Q: The target is human lysosomal thioesterase PPT2: SYKPVIVVHGLFDSSYSFRHLLEYINETHPGTVVTVLDLFDGRESLRPLWEQVQGFREAVVPIMAKAPQGVHLICYSQGGLVCRALLSVMDDHNVDSFISLSSPQMGQYGDTDYLKWLFPTSMRSNLYRICYSPWGQEFSICNYWHDPHHDDLYLNASSFLALINGERDHPNATVWRKNFLRVGHLVLIGGPDDGVITPWQSSFFGFYDANETVLEMEEQLVYLRDSFGLKTLLARGAIVRCPMAGISHTAWHSNRTLYETCIEPWLS

The starting antibody Fv, numbered sequentially along each chain, is: VH: QVQLVQSGAEVKKPGSSVKVSCKASGGTFSNYAISWVRQAPGQGLEYLGYIIPEYGTANYNEKFKGRVTITADKSTSTAYMELSSLRSEDTAVYYCARGSKYFDWTPYYMDVWGQGTMVTVSS VL: DVVMTQSPLSLPVTLGQPASISCRSSQSLVHSDGNTYLYWFQQRPGQSPRRLIYKVSNRDSGVPDRFSGSGSGTDFTLKISRVEAEDVGVYYCMQGTYWPPTFGQGTKLEIK

Here is the predicted structure of the unmutated complex.
Amino acid sequence: SYKPVIVVHGLFDSSYSFRHLLEYINETHPGTVVTVLDLFDGRESLRPLWEQVQGFREAVVPIMAKAPQGVHLICYSQGGLVCRALLSVMDDHNVDSFISLSSPQMGQYGDTDYLKWLFPTSMRSNLYRICYSPWGQEFSICNYWHDPHHDDLYLNASSFLALINGERDHPNATVWRKNFLRVGHLVLIGGPDDGVITPWQSSFFGFYDANETVLEMEEQLVYLRDSFGLKTLLARGAIVRCPMAGISHTAWHSNRTLYETCIEPWLS
Amino acid sequence: QVQLVQSGAEVKKPGSSVKVSCKASGGTFSNYAISWVRQAPGQGLEYLGYIIPEYGTANYNEKFKGRVTITADKSTSTAYMELSSLRSEDTAVYYCARGSKYFDWTPYYMDVWGQGTMVTVSS
Amino acid sequence: DVVMTQSPLSLPVTLGQPASISCRSSQSLVHSDGNTYLYWFQQRPGQSPRRLIYKVSNRDSGVPDRFSGSGSGTDFTLKISRVEAEDVGVYYCMQGTYWPPTFGQGTKLEIK
């Protein structure tokens, strides 16, 4: 039998969005128990990410307890950051494959319709004034906003991303790294036609330098210092990169070619 | 400087398959997208699909879905395009092209092109 | 698919005179990252395509400065300030903002 699968949705999202993914799993892995967590739906997805991590932790504990041989996580968009934080704070997780489906793992620096709706007079060049304030950090979007032109503000103000990346000192950093390293595989999925995640390479732990040149994962300080275990995972052969062009942000969980190429092989 | 050298011309019957190779030399291969584009006689350019050899990921223009398969062999720095169920309208020059270098993973740059492979489909 | 429309399709030019080729897309080519992924290719008779211009206006290495690209949104132009004999061939625009990449019909440049 196959390991259970837990699905964590993204910003302004709900469990219905994954109906096609569920169909694909049923076709290729019949009998697999799939749970799409129905927490922090819609506007609730704007709550601070640490609050979301706590809620999702409570939901996954009984599922993991019933599956001593392990589970898989499929985590979409903002949900991939929730899942990474879960793997860091849970010293008893039993996750084999962590499948990160177009998630802004190194942050976001792009104008989107959602940001225009929420902050209509702001642009990516000045959104740091809102996001790097205590008020701004109460919104999930700002918890992973990463302005490459205001790195000092990011490092000081980020209540979430700078902490889980080990970019700011934290007493639990060593324990978080140890917990995250218990994962069997880290599967990174994304591509240039996403249209929302900016830079799209954030899904692969790439990100802008101060000149907006994208540096890949292996060039990032967090990788070089092995702050939360990326270098260790890569050395084990545990990181799978599955870039795919031609898929928009809302289509990652409804594209059969993407599923067969990037997800299906990791659902043992 | 990198060069892409393609396999020789082919003559095929309708309903058969063709497999065209594209070998890279003089530069890096595996961490670049390798795209395939064709040009029917006297016609314009048409994008078929790509592969990124390092990751084994490929995607195809929907127009050719089910008939085209793009693969790569990292050890020989060679990409392959196979087109099945050939029709007379598949008669064309088939080109491979290399995508972006600077961790852009996009197949769209196509800054280095192979010499082309003529595939003729006739009975 | 994004439709790319070139004009003119045939362009006879006297040596030393300027030439201009227009390319229009069926939708904006501005990507969410702020870049516009519009390319120009040249195909000389009997040869493979060669990239001239990437991201609207950036010339590739080895491309003469008489070639320039401009435009924004949906309207783009390739200009040759003084046409030389070696410029004979077919010119294609291509968009790479949306999957799949799509090409214009081509503009055949000939010396009159």

All structures and binding outcomes here are computed predictions, not measurements.

What happens with isoleucine in place of heavy-chain Glu54 and aspartate in place of light-chain Asn35?

A: The pair is predicted to diminish binding sharply. Neither original residue keeps a steady hold on the target, and the candidate cannot be placed reliably, so the contacts offer no explanation.

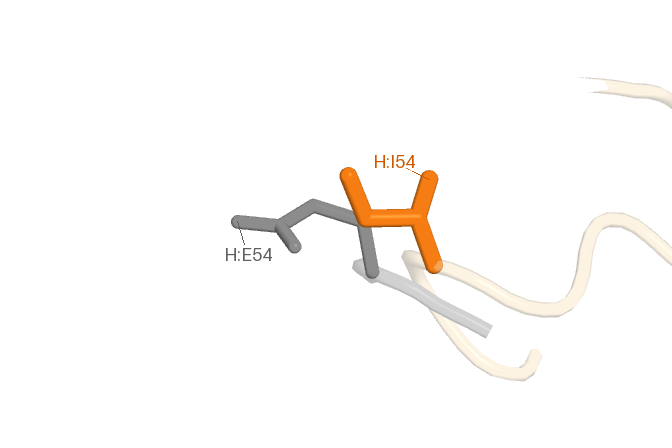
Isoleucine in place of heavy-chain Glu54, with the old side chain gray and the new one orange; target residues, blue in close-ups, are too distant to appear. Here and below, any dashes link polar atoms that lie close in one sampled model; a bond that most other predictions lack is treated as absent in the text.

Q: What about tryptophan in place of Tyr102, glycine in place of Asp104 and serine in place of Trp105, all in heavy-chain CDR-H3?

A: This candidate is predicted to diminish binding greatly. In the reference, still the starting design, heavy-chain Trp105 lies against target Trp200 and Phe204, while heavy-chain Asp104 grazes target Trp200 and Gln201. Losing aromatic packing or loosening the loop with glycine could matter, but the new pose is too uncertain to tell.

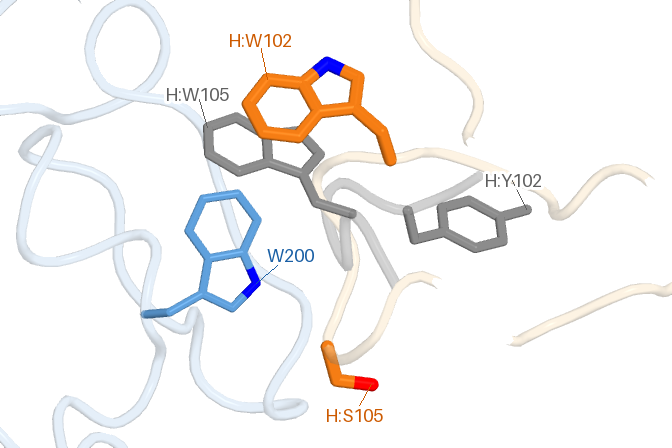
Serine in place of heavy-chain Trp105 and tryptophan in place of heavy-chain Tyr102, with target Trp200 and the old binder overlaid on the new pose.

Q: And aspartate in place of heavy-chain Glu54, alone?

A: That swap is predicted to diminish binding severely. It keeps the charge and shortens a side chain with no lasting target contact, yet no dependable pose emerges. The contacts do not explain why.

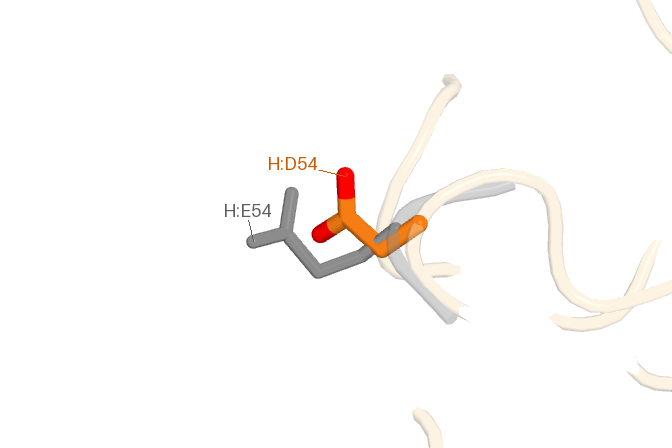
Aspartate in place of heavy-chain Glu54, with no target residue near enough to draw.

Q: How does arginine in place of light-chain Tyr98 fare?

A: It is predicted to boost binding, and this candidate becomes the reference. The CDR-L3 tyrosine only brushes target Asp193, and arginine finds no steady partner. Longer-range attraction to that aspartate is conceivable, but no direct contact of the arginine accounts for the gain.

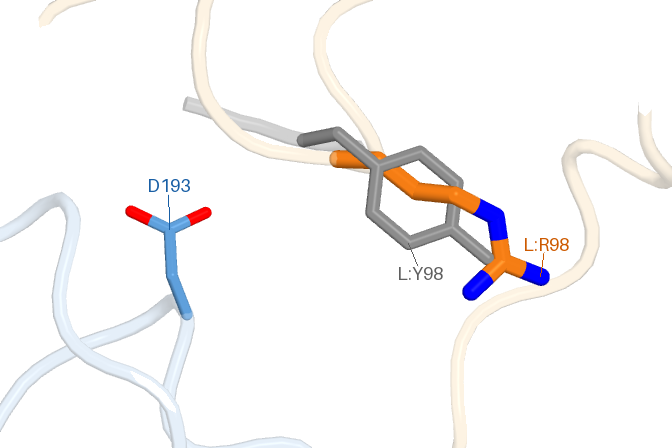
Arginine in place of light-chain Tyr98, shown with target Asp193.

Q: Suppose the heavy chain takes isoleucine in place of Tyr55 and phenylalanine in place of each of Thr57, Ala58 and Thr106?

A: Binding is predicted to diminish steeply. In the reference, heavy-chain Tyr55 rests on target Arg241 and Pro243, and heavy-chain Thr57 meets target Cys242 and Pro243, hydrogen-bonding to the latter's backbone. Heavy-chain Ala58 skims target Met244 and Thr257, while heavy-chain Thr106 touches target Pro192. Bulky rings may crowd this surface, though without a trustworthy pose that remains a guess.

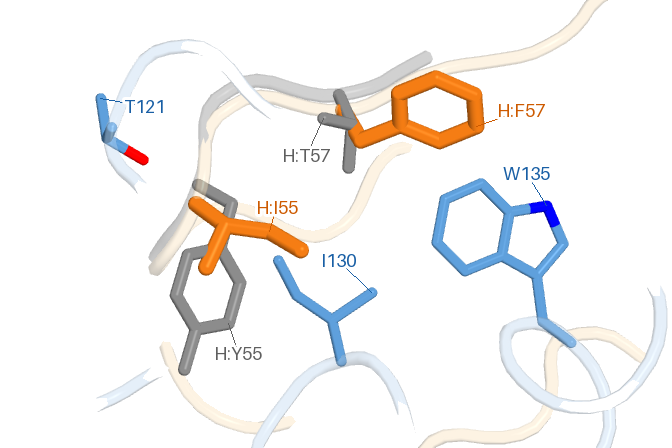
Phenylalanine in place of heavy-chain Thr57 and isoleucine in place of heavy-chain Tyr55, with target Thr121, Ile130 and Trp135 and the old binder overlaid on the new pose.

Q: What comes of tryptophan in place of heavy-chain Tyr50, isoleucine in place of heavy-chain Glu54 and tyrosine in place of light-chain Arg98?

A: Together they are predicted to diminish binding greatly, and the antibody shifts. Tryptophan packs against target Pro192, Pro243 and Ala245 but lacks the old tyrosine's hydrogen bond to the Ala245 backbone. Isoleucine reaches target Glu218 and Arg241, while light-chain position 98 stays unengaged. Heavy-chain Thr57 and Phe103 lose their hydrogen bonds to target Pro243 and Gln201, respectively, which suggests that the new contacts cannot replace the original anchors.

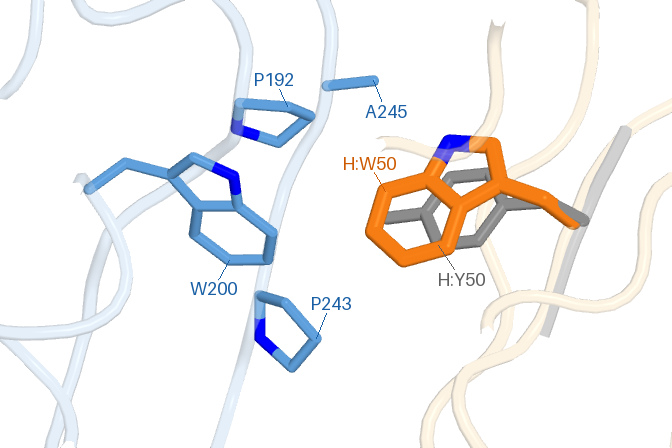
Tryptophan in place of heavy-chain Tyr50, with target Pro192, Trp200, Pro243 and Ala245 and the old binder overlaid on the new pose.

Q: And isoleucine in place of heavy-chain Glu54, serine in place of heavy-chain Trp105 and tyrosine in place of light-chain Arg98?

A: This set is predicted to diminish binding sharply. Of the replaced residues, only the tryptophan reaches the target in the reference, lightly touching Pro192 and Trp200. The candidate has no convincing placement, so the cause is unresolved.

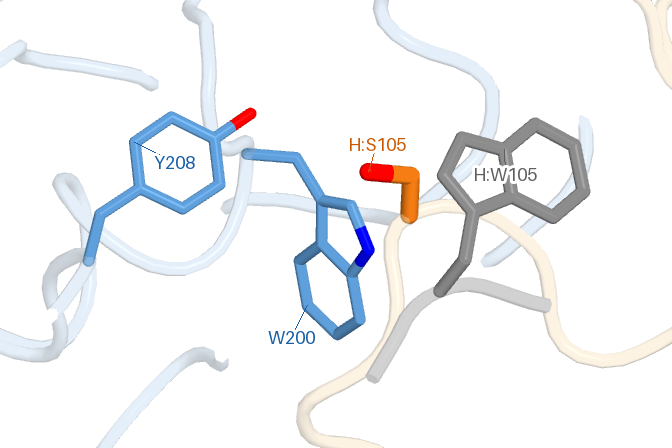
Serine in place of heavy-chain Trp105, with target Trp200 and Tyr208 and the old binder overlaid on the new pose.

Q: What if the heavy chain has aspartate in place of Glu54, tryptophan in place of Tyr102 and serine in place of Trp105, with tyrosine in place of light-chain Arg98?

A: The combination is predicted to boost binding, and all four swaps enter the reference. Heavy-chain Tyr102 touches only target Pro243, whereas tryptophan spans Trp200, Phe204, Arg241 and Pro243. Heavy-chain Ser105 makes a backbone hydrogen bond to target Trp200. Heavy-chain Asp54 has no steady partner, and light-chain Tyr98 grazes target Asp193.

The larger ring plausibly suits this aromatic patch, but no swap is isolated. The same tryptophan and serine fare poorly in the earlier candidate carrying heavy-chain Gly104 and Glu54, so context appears to matter.

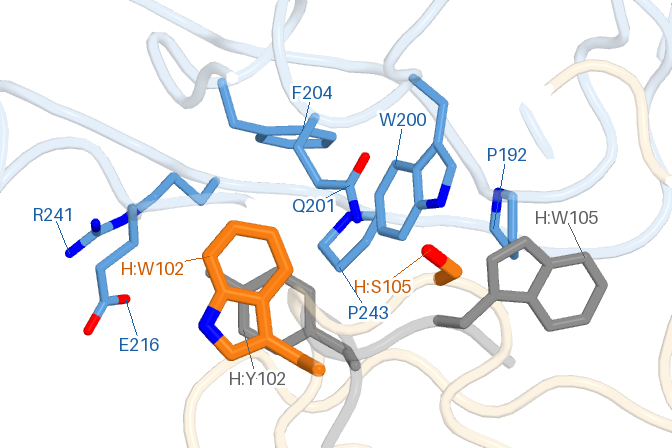
Tryptophan in place of heavy-chain Tyr102 and serine in place of heavy-chain Trp105, among target residues including Trp200, Phe204, Arg241 and Pro243.

Q: How about tyrosine in place of Thr57, phenylalanine in place of Asn59 and valine in place of Tyr108, all heavy-chain?

A: These are predicted to diminish binding heavily. The original side chains hydrogen-bond to the target's Pro243 backbone, Ala245 backbone and Asp193, respectively. Phenylalanine and valine have no polar side-chain groups, and tyrosine is much longer than threonine, so those bonds probably fail, although the new pose is unreliable.

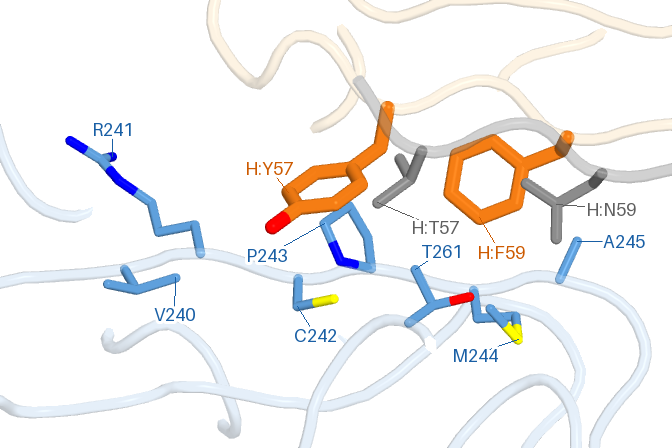
Tyrosine in place of heavy-chain Thr57 and phenylalanine in place of heavy-chain Asn59, with target Val240 through Ala245 and Thr261.

Q: What follows from glutamate in place of Asp54, arginine in place of Ser100 and serine in place of Lys101 in the heavy chain?

A: Binding is predicted to diminish greatly. None of the replaced residues contacts the target consistently, and the candidate finds no clear pose. An altered CDR-H3 shape is possible, but the contacts give no answer.

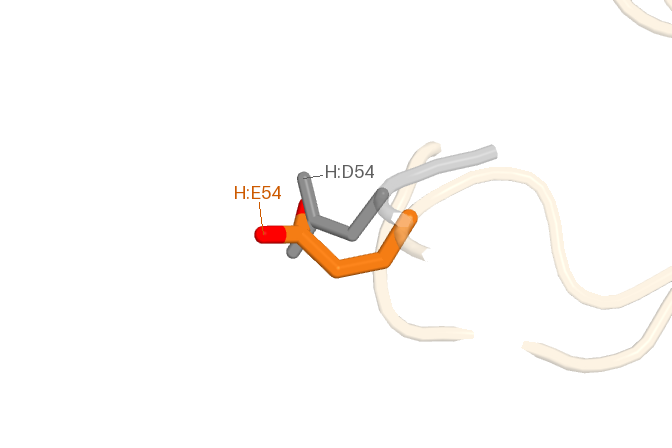
Glutamate in place of heavy-chain Asp54, with no target residue within drawing distance.

Q: And glutamate in place of heavy-chain Asp54 with leucine in place of heavy-chain Thr106?

A: Predicted binding stays about the same, so the reference stands. Leucine settles against target Pro192, where threonine has no steady contact, and heavy-chain position 54 remains unengaged. Light-chain His31 loses its hydrogen bond to that proline's backbone, perhaps offsetting the added packing.

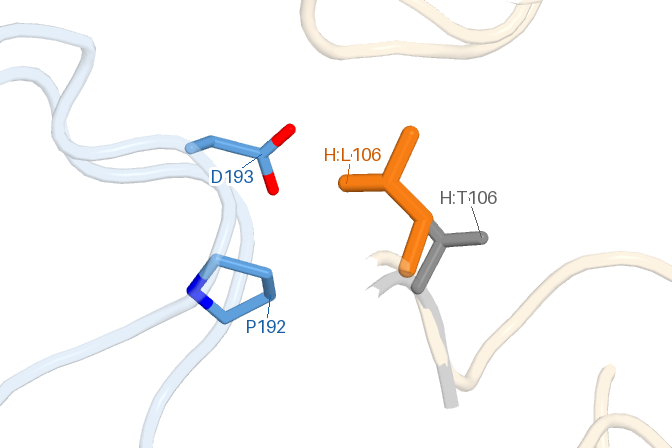
Leucine in place of heavy-chain Thr106, beside target Pro192 and Asp193.

Q: What about glutamate in place of heavy-chain Asp54 with serine in place of heavy-chain Ala58?

A: This is predicted to leave binding essentially unchanged, and neither swap is kept. Glutamate finds no partner, and serine adds only a glancing touch on target Met244. Heavy-chain Thr57 gains packing against target Pro243 while heavy-chain Ser105 loses its bond to target Trp200, among changes that seem to cancel.

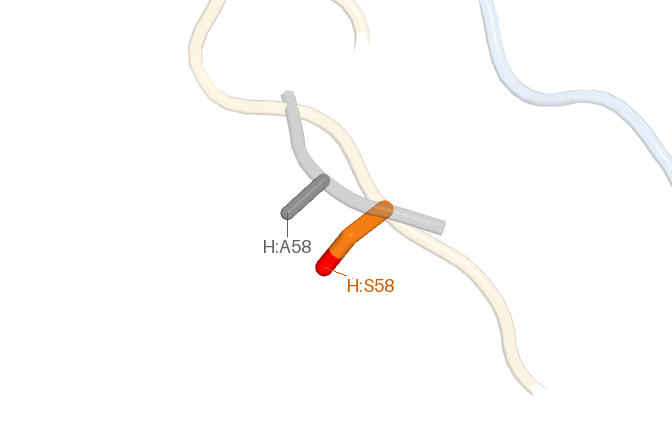
Serine in place of heavy-chain Ala58, with no target residue close enough to show.

Q: Suppose the heavy chain takes tyrosine in place of Ala33, glutamate in place of Asp54 and histidine in place of Ser105, with arginine in place of light-chain His31?

A: That candidate is predicted to boost binding and becomes the reference. Heavy-chain Tyr33 reaches target Ala245, which alanine does not. Light-chain Arg31 keeps histidine's hydrogen bond to the target's Pro192 backbone and adds a salt bridge with Asp193. Heavy-chain His105 gives up serine's bond to target Trp200 and merely brushes Gln201, while heavy-chain Glu54 stays unengaged. The added packing and charge pairing are plausible contributors, though neither is tested alone.

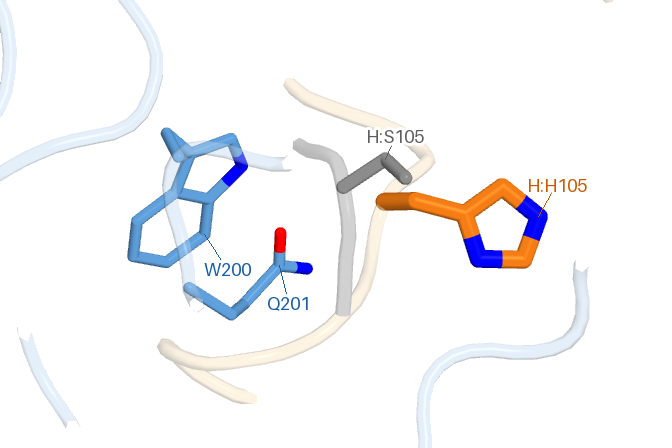
Histidine in place of heavy-chain Ser105, near target Trp200 and Gln201.

Q: How does histidine in place of heavy-chain Phe103 do?

A: It is predicted to diminish binding. Phenylalanine lies against target Gln201 and Glu216. Histidine keeps the backbone hydrogen bond to Gln201 and adds a bond to Glu216, but loses the Gln201 packing, and heavy-chain Trp102 comes away from target Trp200. The larger, nonpolar ring seems more useful here than an extra polar contact.

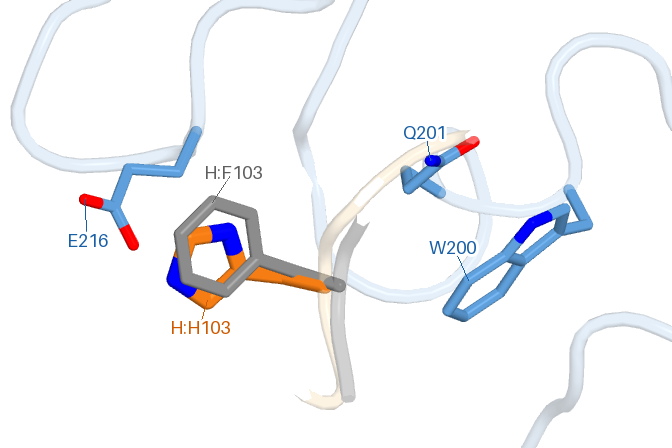
Histidine in place of heavy-chain Phe103, with target Trp200, Gln201 and Glu216.

Q: And serine in place of heavy-chain His105 with arginine in place of light-chain Pro101?

A: Little change in binding is predicted, and the reference stays. Serine only skims target Gln201 and Val214. Arginine forms a salt bridge with target Asp193 where proline has no contact, but heavy-chain Tyr108 loses its hydrogen bond and packing there. One partner for the aspartate may simply displace another.

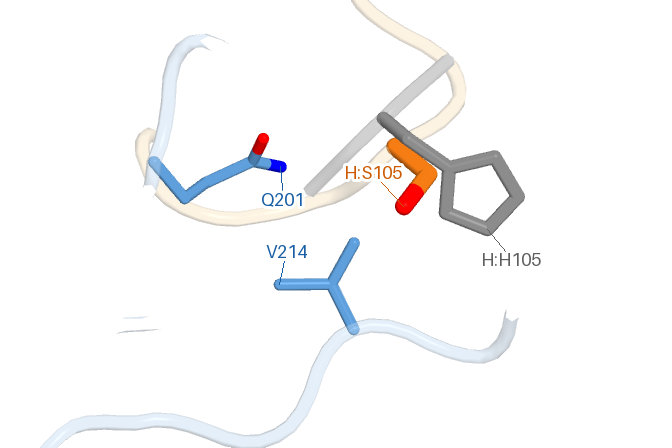
Serine in place of heavy-chain His105, near target Gln201 and Val214.

Q: What happens with lysine in place of heavy-chain Tyr108 and histidine in place of light-chain Trp99?

A: The two swaps are predicted to diminish binding. Both original rings press against target Asp193, and the tyrosine hydrogen-bonds to it. Lysine makes no steady contact despite its complementary charge, and histidine retains only tryptophan's contact with target Gly246. Positive charge alone seems a poor substitute for well-placed rings.

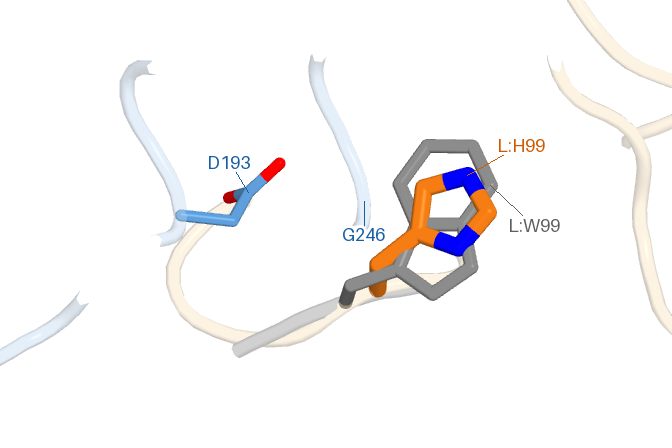
Histidine in place of light-chain Trp99, with target Asp193 and Gly246.

Q: What of serine in place of heavy-chain His105 with threonine in place of light-chain Ser32?

A: This pair is predicted to boost binding, and both swaps join the reference. Serine turns a faint touch on target Gln201 into a hydrogen bond. Light-chain Thr32 preserves the hydrogen bonds to the target's Asp111 backbone and Thr198, and extends the packing from Gly110 and Thr198 to Asp111 and Thr112. Its extra methyl group may fill space there, though either swap could contribute.

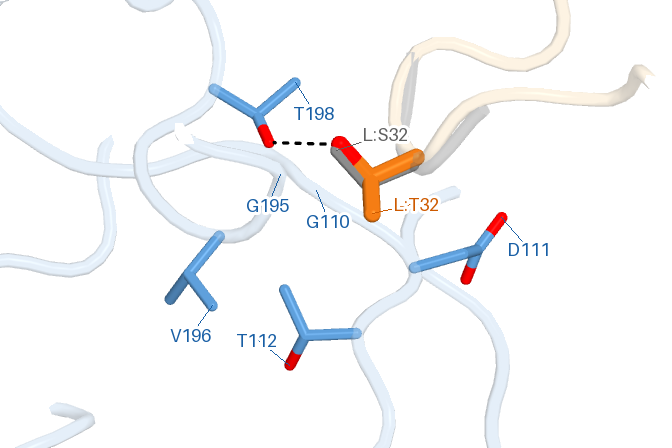
Threonine in place of light-chain Ser32, among target residues including Gly110, Asp111, Thr112 and Thr198.

Q: And valine in place of heavy-chain Thr57 with glutamate in place of light-chain Asp33?

A: Binding is predicted to diminish sharply. Valine packs more widely, across target Cys242, Pro243, Met244 and Thr261, but lacks the hydroxyl that bonds to the Pro243 backbone. Glutamate loses aspartate's backbone hydrogen bond to target Arg124, and heavy-chain Ser105 releases target Gln201. The lost bonds probably outweigh the new contacts, but the two swaps cannot be separated.

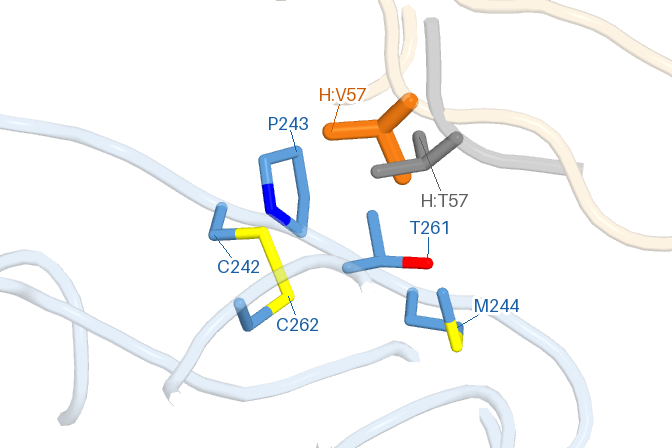
Valine in place of heavy-chain Thr57, with target Cys242, Pro243, Met244, Thr261 and Cys262.

Q: Which candidate is best overall?

A: It is the reference carrying heavy-chain Tyr33, Trp102 and Ser105 with light-chain Arg31 and Thr32. Together these swaps are predicted to boost binding greatly over the start, with a confidently modelled interface. Its sequence is: VH: QVQLVQSGAEVKKPGSSVKVSCKASGGTFSNYYISWVRQAPGQGLEYLGYIIPEYGTANYNEKFKGRVTITADKSTSTAYMELSSLRSEDTAVYYCARGSKWFDSTPYYMDVWGQGTMVTVSS VL: DVVMTQSPLSLPVTLGQPASISCRSSQSLVRTDGNTYLYWFQQRPGQSPRRLIYKVSNRDSGVPDRFSGSGSGTDFTLKISRVEAEDVGVYYCMQGTYWPPTFGQGTKLEIK

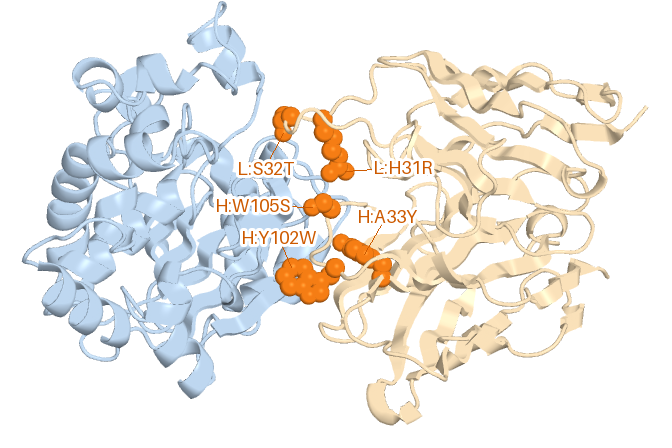
The whole final complex, with the target pale blue, the binder pale orange and side chains that differ from the start as orange spheres.

Q: What does this target want from a binder?

A: Along target Arg241 to Ala245, the predictions favor side chains that hydrogen-bond to exposed backbone, namely heavy-chain Tyr50, Thr57 and Asn59, supported by packing from heavy-chain Tyr33, Ile52 and Tyr55. Around target Trp200, Gln201 and Phe204, they favor the large rings of heavy-chain Trp102 and Phe103 beside a small, polar Ser105.

Target Asp193 is best served by a salt bridge from light-chain Arg31, with heavy-chain Tyr108 and light-chain Trp99 packed around it. Light-chain Thr32 supplies a compact, hydroxyl-bearing fit against target Gly110 to Thr112 and Thr198, and the backbone of light-chain Asp33 holds target Arg124.

The predictions disfavor histidine at heavy-chain position 103, and combinations that trade hydrogen-bonding anchors for hydrophobic bulk or strip the rings from around target Asp193. Heavy-chain position 54 also warrants caution despite having no steady contact in the best design: every candidate with isoleucine there fares poorly, and aspartate is tolerated only alongside other swaps.